# Reshaping a nanobody against a glutaredoxin domain-containing protein

Our target was a glutaredoxin domain-containing protein from the Terrabacteria group.

Target sequence: MSMFSTLSPYGRLSAPPVVPVVVYGRRWCGLTQMVRRYLDRNGIPYEYVDLDAHPEARSRLAWMTGGRVYNPVVYVGGEVLVQPTIGELQWALSRSGQR

Starting nanobody, numbered sequentially along the chain: QVQLVESGGGLVQPGGSLRLSCAASGFTSGSRILMSMGWFRQAPGQGLEAVAAIRWIDGRTYYADSVKGRFTISRDNSKNTLYLQMNSLRAEDTAVYYCAANFRYRDSRNIFQIYWGQGTLVTVSS

Backbone model:
Amino acid sequence: MSMFSTLSPYGRLSAPPVVPVVVYGRRWCGLTQMVRRYLDRNGIPYEYVDLDAHPEARSRLAWMTGGRVYNPVVYVGGEVLVQPTIGELQWALSRSGQR
Amino acid sequence: QVQLVESGGGLVQPGGSLRLSCAASGFTSGSRILMSMGWFRQAPGQGLEAVAAIRWIDGRTYYADSVKGRFTISRDNSKNTLYLQMNSLRAEDTAVYYCAANFRYRDSRNIFQIYWGQGTLVTVSS
């Protein structure tokens, strides 16, 4: 198995499939915190991208969501979830092989 | 299923030009709506950078500051093909360039699917 597989569209550092979930959102957004708390409580590994600290991610988000920047946006297994409910998040995780 | 095939990469001298193409197929499903397409790049040791994008409904374009004035994104809807014209190339433009397409599920306002091409290498070197 090559360690140099480029599986993630968001950077080489996330290329191995060990971090299949990325959460984009502002630190002080309640919906973002709800998503992060859910993932934390369920032991689901993820990367968090703080949109206030990473303005370059705003253009990626606008691109991923069809033109607008939202809080939060969750990337799961090739799917992009805009402001998901916990149920929508659970369903997406199930399809991607997460819980 | 949606397939994206990039072409046009190669070796070019500084100041030169290349035109990348991305042929898209598999858009015939009524369950998904194309929202945008664009180009990303990844240089050795760097993260993925959004280079240029075009919103499909109205053609609005977006460019990274590092490429404004040098790169032009365009499309040919009759051929389902996305282009990136890269002029005045510099060593810092050396990267693998990826075409990507963003679809929304028809029956959802908030769930999108991203498809990526395999990448095409652009090397700018003397």
């Amino acid at each position: 198995m090559s360690m140099f597989s480029t599986l993630s569209p968001y950077g080489r550092l996330s290329a191995p499939p060990v971090v299949p979930v990325v959460v984009y959102g502002r630190r002080w957004c309640g919906l973002t915190q709800m998503v992060r708390r859910y993932l934390d409580r369920n032991g689901i590994p993820y990367e968090y991208v703080d949109l206030d600290a990473h303005p370059e991610a705003r253009s990626r988000l606008a691109w991923m969501t069809g033109g607008r920047v939202y809080n939060p946006v969750v990337y799961v297994g090739g799917e992009v979830l805009v402001q998901p409910t916990i149920g929508e998040l659970q369903w997406a995780l199930s399809r991607s092989g997460q819980r | 299923q949606v397939q994206l095939v990039e072409s046009g990469g190669g070796l070019v001298q500084p100041g030169g030009s290349l035109r990348l193409s991305c042929a898209a197929s598999g858009f015939t499903s009524g369950s998904r709506i194309l929202m945008s397409m664009g180009w990303f790049r990844q240089a050795p040791g760097q993260g993925l950078e959004a280079v240029a994008a075009i919103r499909w409904i109205d053609g609005r374009t977006y460019y990274a500051d590092s490429v404004k004035g040098r790169f032009t994104i365009s499309r040919d809807n009759s051929k389902n093909t996305l282009y990136l014209q890269m002029n005045s190339l510099r060593a810092e433009d050396t990267a693998v360039y990826y075409c990507a397409a963003n679809f929304r599920y028809r029956d959802s306002r908030n769930i999108f699917q991203i498809y990526w091409g395999q990448g095409t290498l652009v090397t700018v070197s003397s």

Everything said here about structures and binding comes from computational predictions, not from measurements.

## N102H and Q113I

The first candidate changed two residues in the binder's CDR3, N102H and Q113I, and was predicted to weaken binding. N102 had hydrogen-bonded to the backbone of target M64, and Q113 to that of target G78. Losing those bonds may have mattered, but the new complex could not be modelled reliably. The starting design remained the running best.

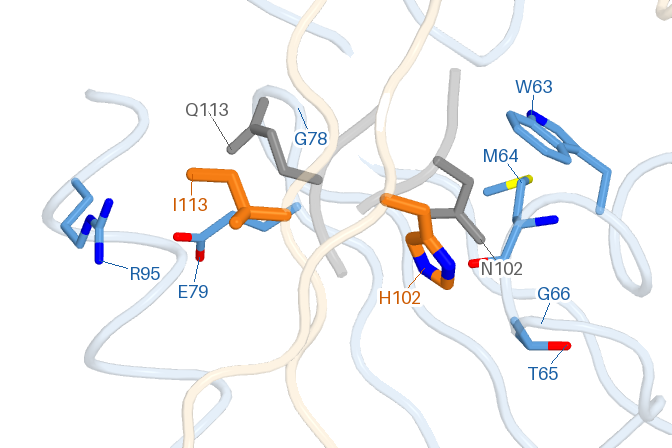
N102H and Q113I near target M64 and G78, with old side chains gray, new ones orange and target residues blue. Throughout, dashed lines are the polar contacts of just the one model drawn; the text goes by what most predictions agree on, which may be fewer bonds.

## Q113R

Q113R, on its own, was predicted to strengthen binding. Where glutamine had bonded to the backbone of target G78, arginine lay against that residue, hydrogen-bonded to the backbone of target G77 and formed a salt bridge with target E79. The binder also shifted, bringing its I111 against target L81 and W91. A long, positive side chain plausibly suited this acidic spot, and R113 was carried forward.

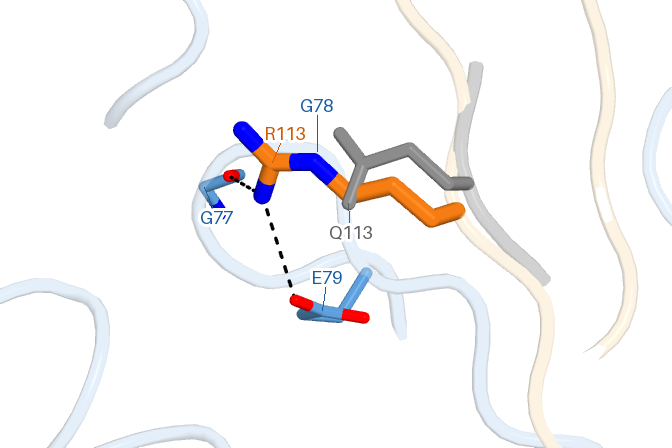
Q113R beside target G77, G78 and E79.

## G38Q

In CDR1, G38Q was predicted to weaken binding sharply. The glycine had only grazed target W63, and no dependable placement emerged with glutamine. Perhaps a side chain here disturbed the fit around the tryptophan. The running best kept its glycine.

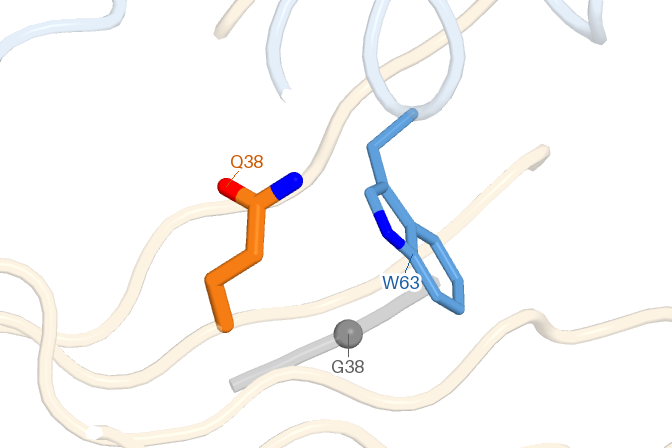
G38Q near target W63.

## G38S and Y105F

Pairing G38S with the CDR3 substitution Y105F greatly weakened predicted binding, and both were dropped. Binder Y105 had hydrogen-bonded to target E79 and rested against target E79 and W91. Phenylalanine lacks the hydroxyl for that bond, but without a trustworthy structure we cannot separate this loss from the effect of serine near target W63.

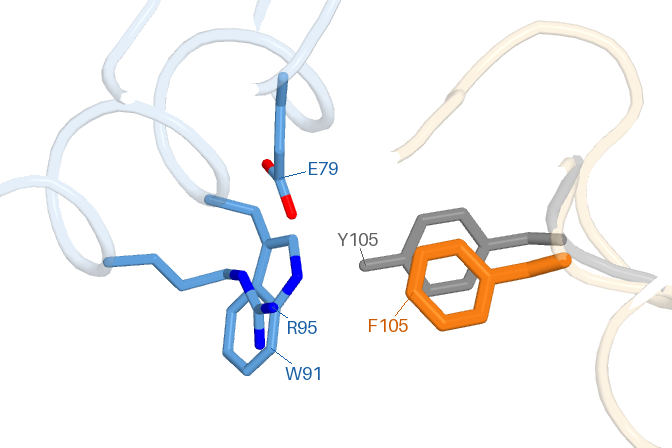
Y105F with target E79, W91 and R95.

## M37L and N102L

Next came M37L in CDR1 and N102L in CDR3, which together were predicted to strengthen binding. Position 37 only brushed target W63 before and after. At 102, asparagine had touched target W63 and bonded to the backbone of W63 and M64; leucine packed against both residues as the binder shifted. Nonpolar contact may have repaid the lost hydrogen bonds, although neither substitution was tested alone. Both joined the running best.

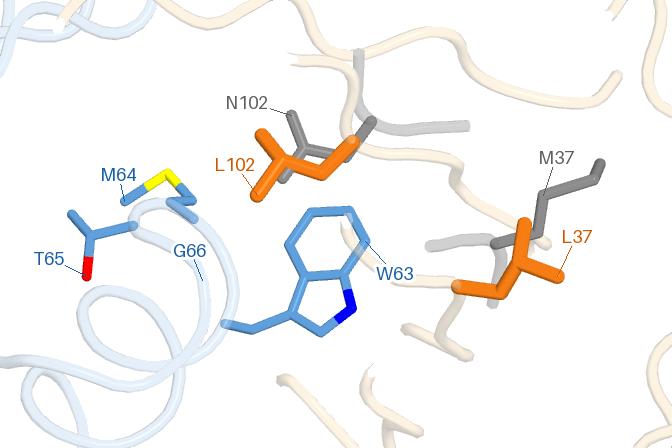
N102L and M37L near target W63 and M64.

## A53F and I114Y

A53F in CDR2, combined with I114Y in CDR3, was predicted to weaken binding and was not kept. I114 had nestled among target W63, M64, Y75 and V80. Tyrosine retained only V80 of these, reached target L13 and preserved the backbone bond to target G78. F53 still met target W63, but binder S36, F40 and A100 lost it while binder Y62 gained it. The larger rings may have forced a poorer fit.

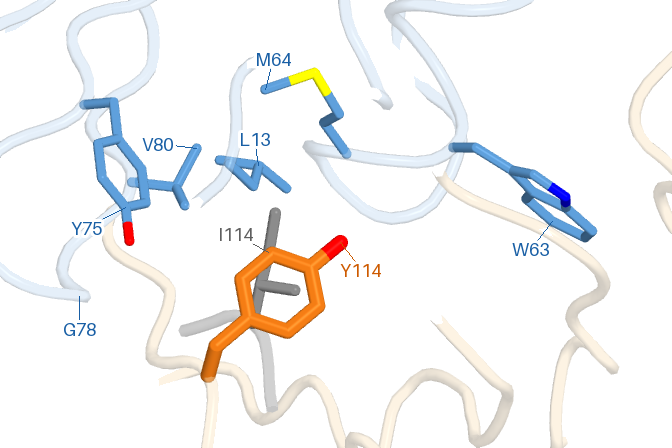
I114Y among target L13, W63, M64, Y75 and V80.

## N110S and F112W

Predicted binding weakened markedly with N110S and F112W, both in CDR3, so the running best stood. Serine kept the hydrogen bonds to target V82 and E88 but stopped packing against V82. Tryptophan kept phenylalanine's contacts and added packing against target V80. These local changes hardly explain so large a setback, though the binder moved and its S36 and A100 lost target W63.

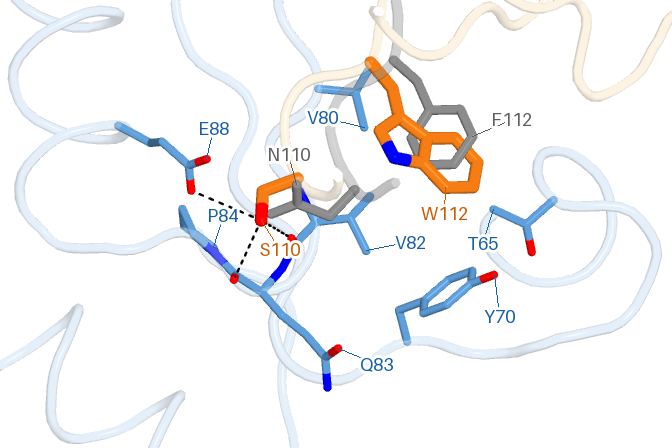
F112W and N110S beside target T65, V80, V82 and E88.

## G38Y and L102I

The candidate carrying G38Y and L102I was predicted to weaken binding. Tyrosine now pressed against target W63, whereas isoleucine held only target M64, giving up leucine's contact with W63. Binder S36, F40 and A100 also lost that tryptophan, although binder Y62 reached it. The new contacts apparently did not compensate for the rearrangement, and the pair was discarded.

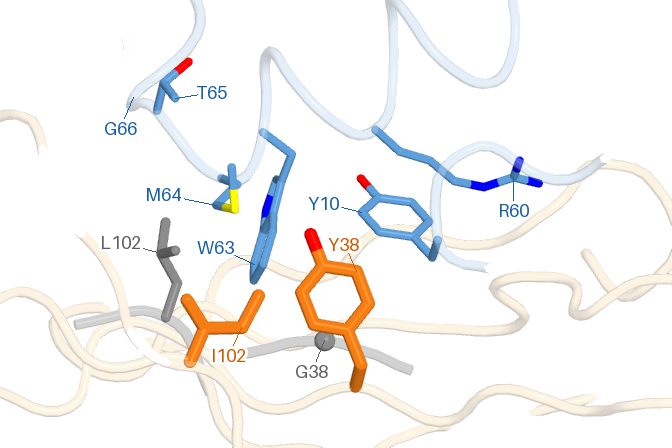
L102I and G38Y around target W63 and M64.

## S36D and F112S

With S36D in CDR1 and F112S in CDR3, binding was predicted to weaken. Aspartate touched target W63 without the hydrogen bond that S36 had made. At 112, the backbone bond to target V80 survived, but the ring's packing against target T65 and V82 vanished. Either loss could have contributed, and neither substitution was retained.

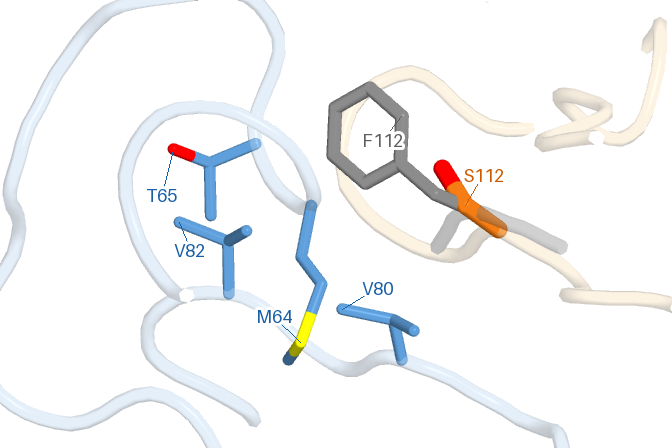
F112S near target T65, V80 and V82.

## S36D and R113Y

S36D returned alongside R113Y, a combination predicted to weaken binding severely. The complex was too uncertain to read new contacts from. Tyrosine cannot reproduce arginine's salt bridge with target E79, which is a plausible cost, though the aspartate may have shared the blame. The running best was unchanged.

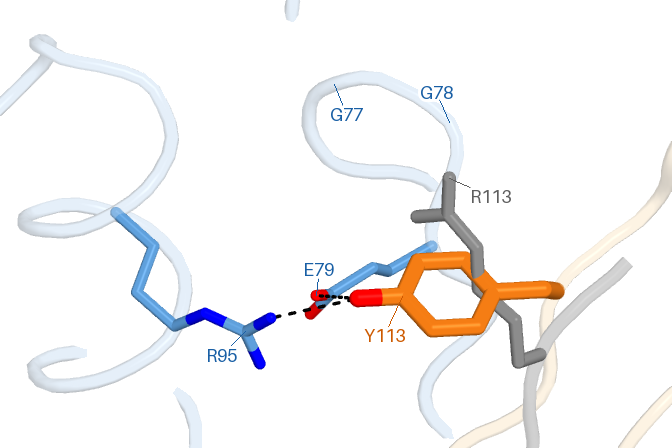
R113Y with target G77, G78, E79 and R95.

## N110R and I111R

Two neighbouring CDR3 substitutions, N110R and I111R, were predicted to strengthen binding. R110 preserved the contacts with target V82, added a hydrogen bond to the backbone of target Q83, and turned a hydrogen bond with target E88 into a salt bridge. R111 gave up packing against target L81 and E88, stayed against target W91 and formed a salt bridge with target E79. Pairing with both glutamates seemingly outweighed bringing R111 close to the positive target R95. Both arginines were carried forward.

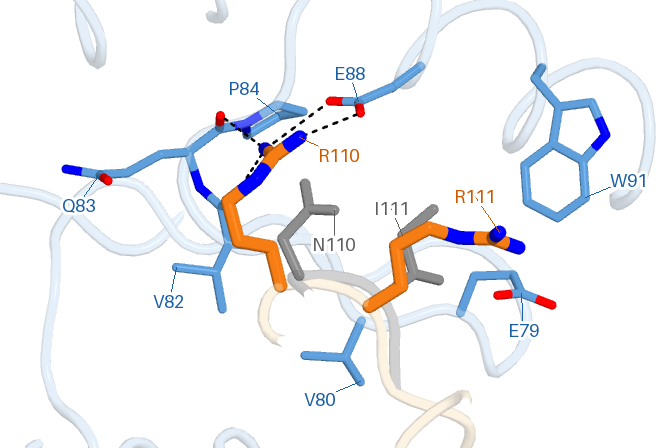
N110R and I111R with target E79, V82, Q83, E88 and W91.

## R111L

The single substitution R111L was predicted to weaken binding. Leucine packed against target L81 and E88 but lost the salt bridge to target E79 and the contact with target W91. The binder shifted too, and its framework residues Y98 and W116 lost target P17. This comparison suggested that arginine was useful in itself, despite the nearby like charge, and R111 stayed.

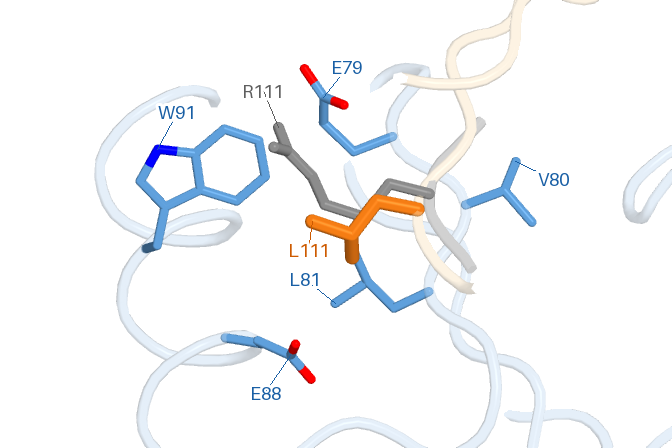
R111L beside target E79, L81, E88 and W91.

## A53I, Y62S and L102G

This candidate combined A53I and Y62S in CDR2 with L102G, and predicted binding weakened. Isoleucine still met target W63, but serine lost tyrosine's contact with target S59. Glycine merely skimmed target W63, where leucine had covered both W63 and M64. Stripping side chains away from this target helix probably cost packing, and all three were set aside.

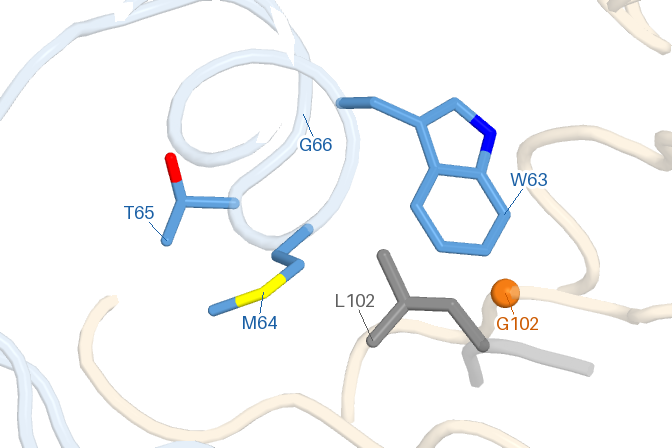
L102G near target W63 and M64.

## R110L and F112A

R110L with F112A was predicted to weaken binding substantially and was rejected. The backbone-to-backbone bonds with target V82 and V80 remained. However, leucine lost the salt bridge to target E88 and the side-chain hydrogen bonds, while alanine no longer reached target T65 or V82. Binder R111 also lost its bridge to target E79. Backbone pairing alone appeared insufficient.

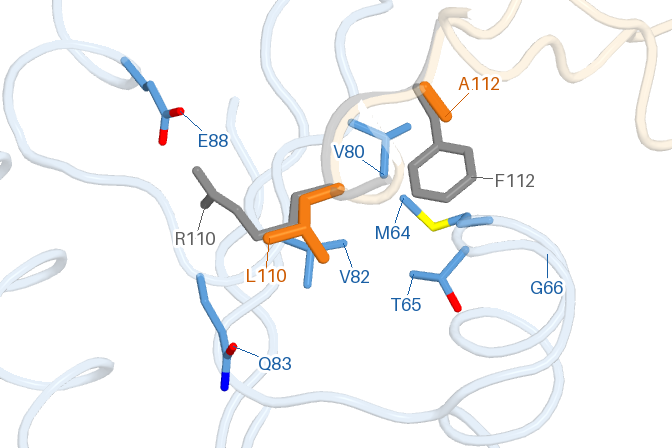
F112A and R110L with target T65, V80, V82 and E88.

## Y62Q and F112Y

Together, Y62Q and F112Y were predicted to weaken binding, leaving the running best in place. Y112 kept phenylalanine's contacts and added a hydrogen bond to the backbone of target T65. Glutamine lost the contact with target S59, and as the binder moved, its framework lost packing against target S14 and P17. Those losses may have outweighed the new bond.

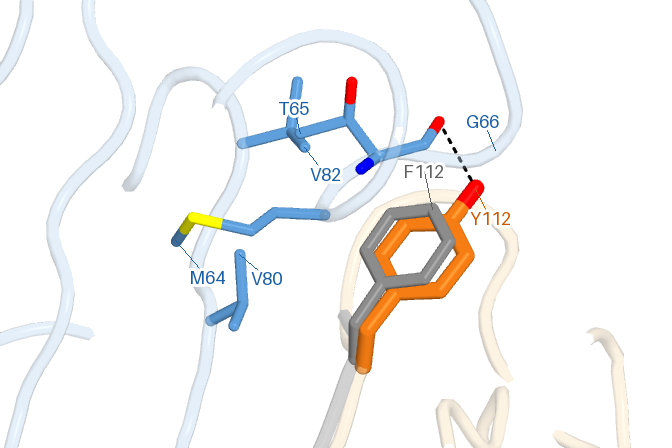
F112Y beside target T65, V80 and V82.

## L102M and F112Y

When F112Y came with L102M instead, predicted binding was essentially unchanged. Methionine touched target M64 but not W63, and tyrosine held target V80 and V82 but not T65. Around target W63, binder R55 and Y62 gained contacts as binder S36, F40 and I114 lost them, perhaps an even trade. The candidate was not adopted.

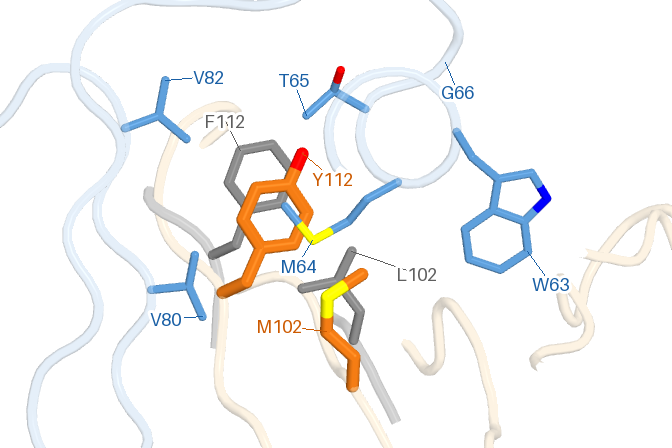
F112Y and L102M near target W63, M64, V80 and V82.

## L37D and I114V

L37D and I114V left predicted binding about where it was. Position 37 remained at the fringe of target W63. Valine kept target Y75 and the backbone bond to target G78 but lost target W63, M64 and V80, while binder W116 gained target V19. Some of isoleucine's packing thus seemed dispensable, but the running best stayed as it was.

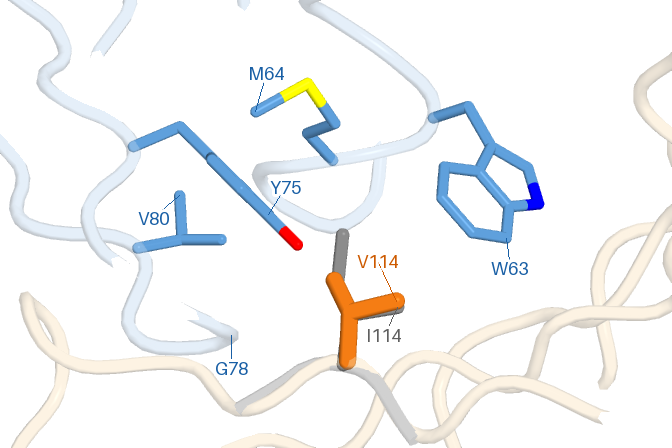
I114V among target W63, M64, Y75, G78 and V80.

## S29D, R32L and S36G

Three CDR1 substitutions, S29D, R32L and S36G, were predicted to strengthen binding. Position 29 made no lasting target contact in either form. R32L removed a positive charge near target R95, and S36G gave up a hydrogen bond and most contact with target W63. Elsewhere, binder W116 gained target V19. Relief of charge repulsion is a reasonable guess, though no substitution was isolated. All three entered the running best.

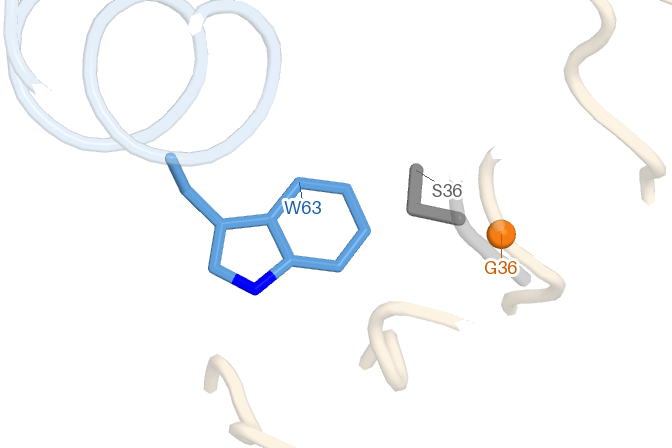
S36G next to target W63.

## M35I and F112Y

M35I in CDR1, paired with F112Y, strengthened predicted binding, and both were kept. Methionine had made no stable target contact, and isoleucine just reached target M64. Tyrosine preserved the backbone bond to target V80 and the packing against target V80 and V82, while adding M64. Better coverage of that methionine may have helped, but the differing outcomes with F112Y prevent us from crediting tyrosine alone.

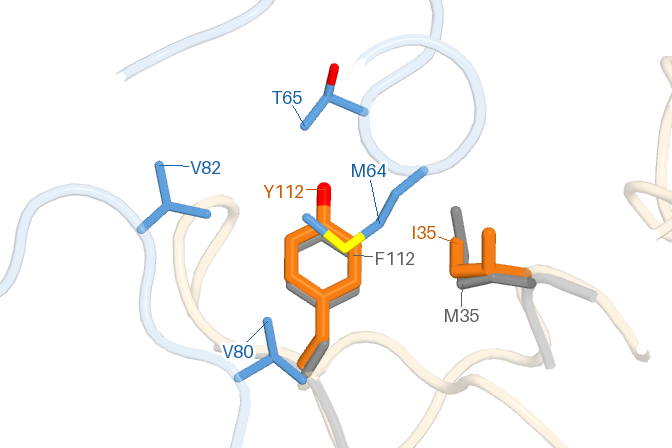
F112Y and M35I around target M64, V80 and V82.

## The substitutions taken together

That candidate was the overall best, carrying S29D, R32L, M35I, S36G, M37L, N102L, N110R, I111R, F112Y and Q113R. Its interface was modelled with confidence, and it was predicted to bind far more strongly than the starting nanobody.

Final sequence: QVQLVESGGGLVQPGGSLRLSCAASGFTDGSLILIGLGWFRQAPGQGLEAVAAIRWIDGRTYYADSVKGRFTISRDNSKNTLYLQMNSLRAEDTAVYYCAALFRYRDSRRRYRIYWGQGTLVTVSS

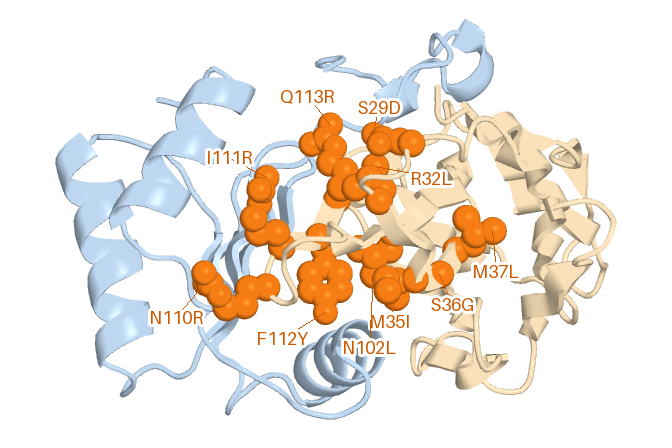
The whole final complex, with the target pale blue, the binder pale orange and side chains that differ from the start as orange spheres.

So what did this target want from a binder? The predictions favored a CDR3 whose positions 110, 112 and 114 paired backbone to backbone with target V82, V80 and G78. Along that stretch they favored arginines, with 110 facing target E88, and 111 and 113 facing target E79, which also accepted a hydrogen bond from binder Y105. Single substitutions supported the arginines at 111 and 113 most directly. Positive charge seemed to need an acidic partner, since binder R32, near target R95, was absent from the best design.

The predictions also favored well-fitted packing: phenylalanine or tyrosine at 112 against target V80 and V82, leucine at 102 against target W63 and M64, and isoleucine at 114 against target Y75. Methionine at 102 and valine at 114 appeared tolerable. Binder R55 and Y62 helped cover the helix bearing target W63, while framework Y98, W116 and Q118 met the target loop around P16 and P17.

The changes to avoid, on these predictions, were replacing binder G38 or Y62, removing the CDR3 arginines at 110, 111 and 113, placing a small residue or tryptophan at 112, and adding rings at 53 and 114. Most were tested only in combination, so those warnings apply most firmly to the combinations tried.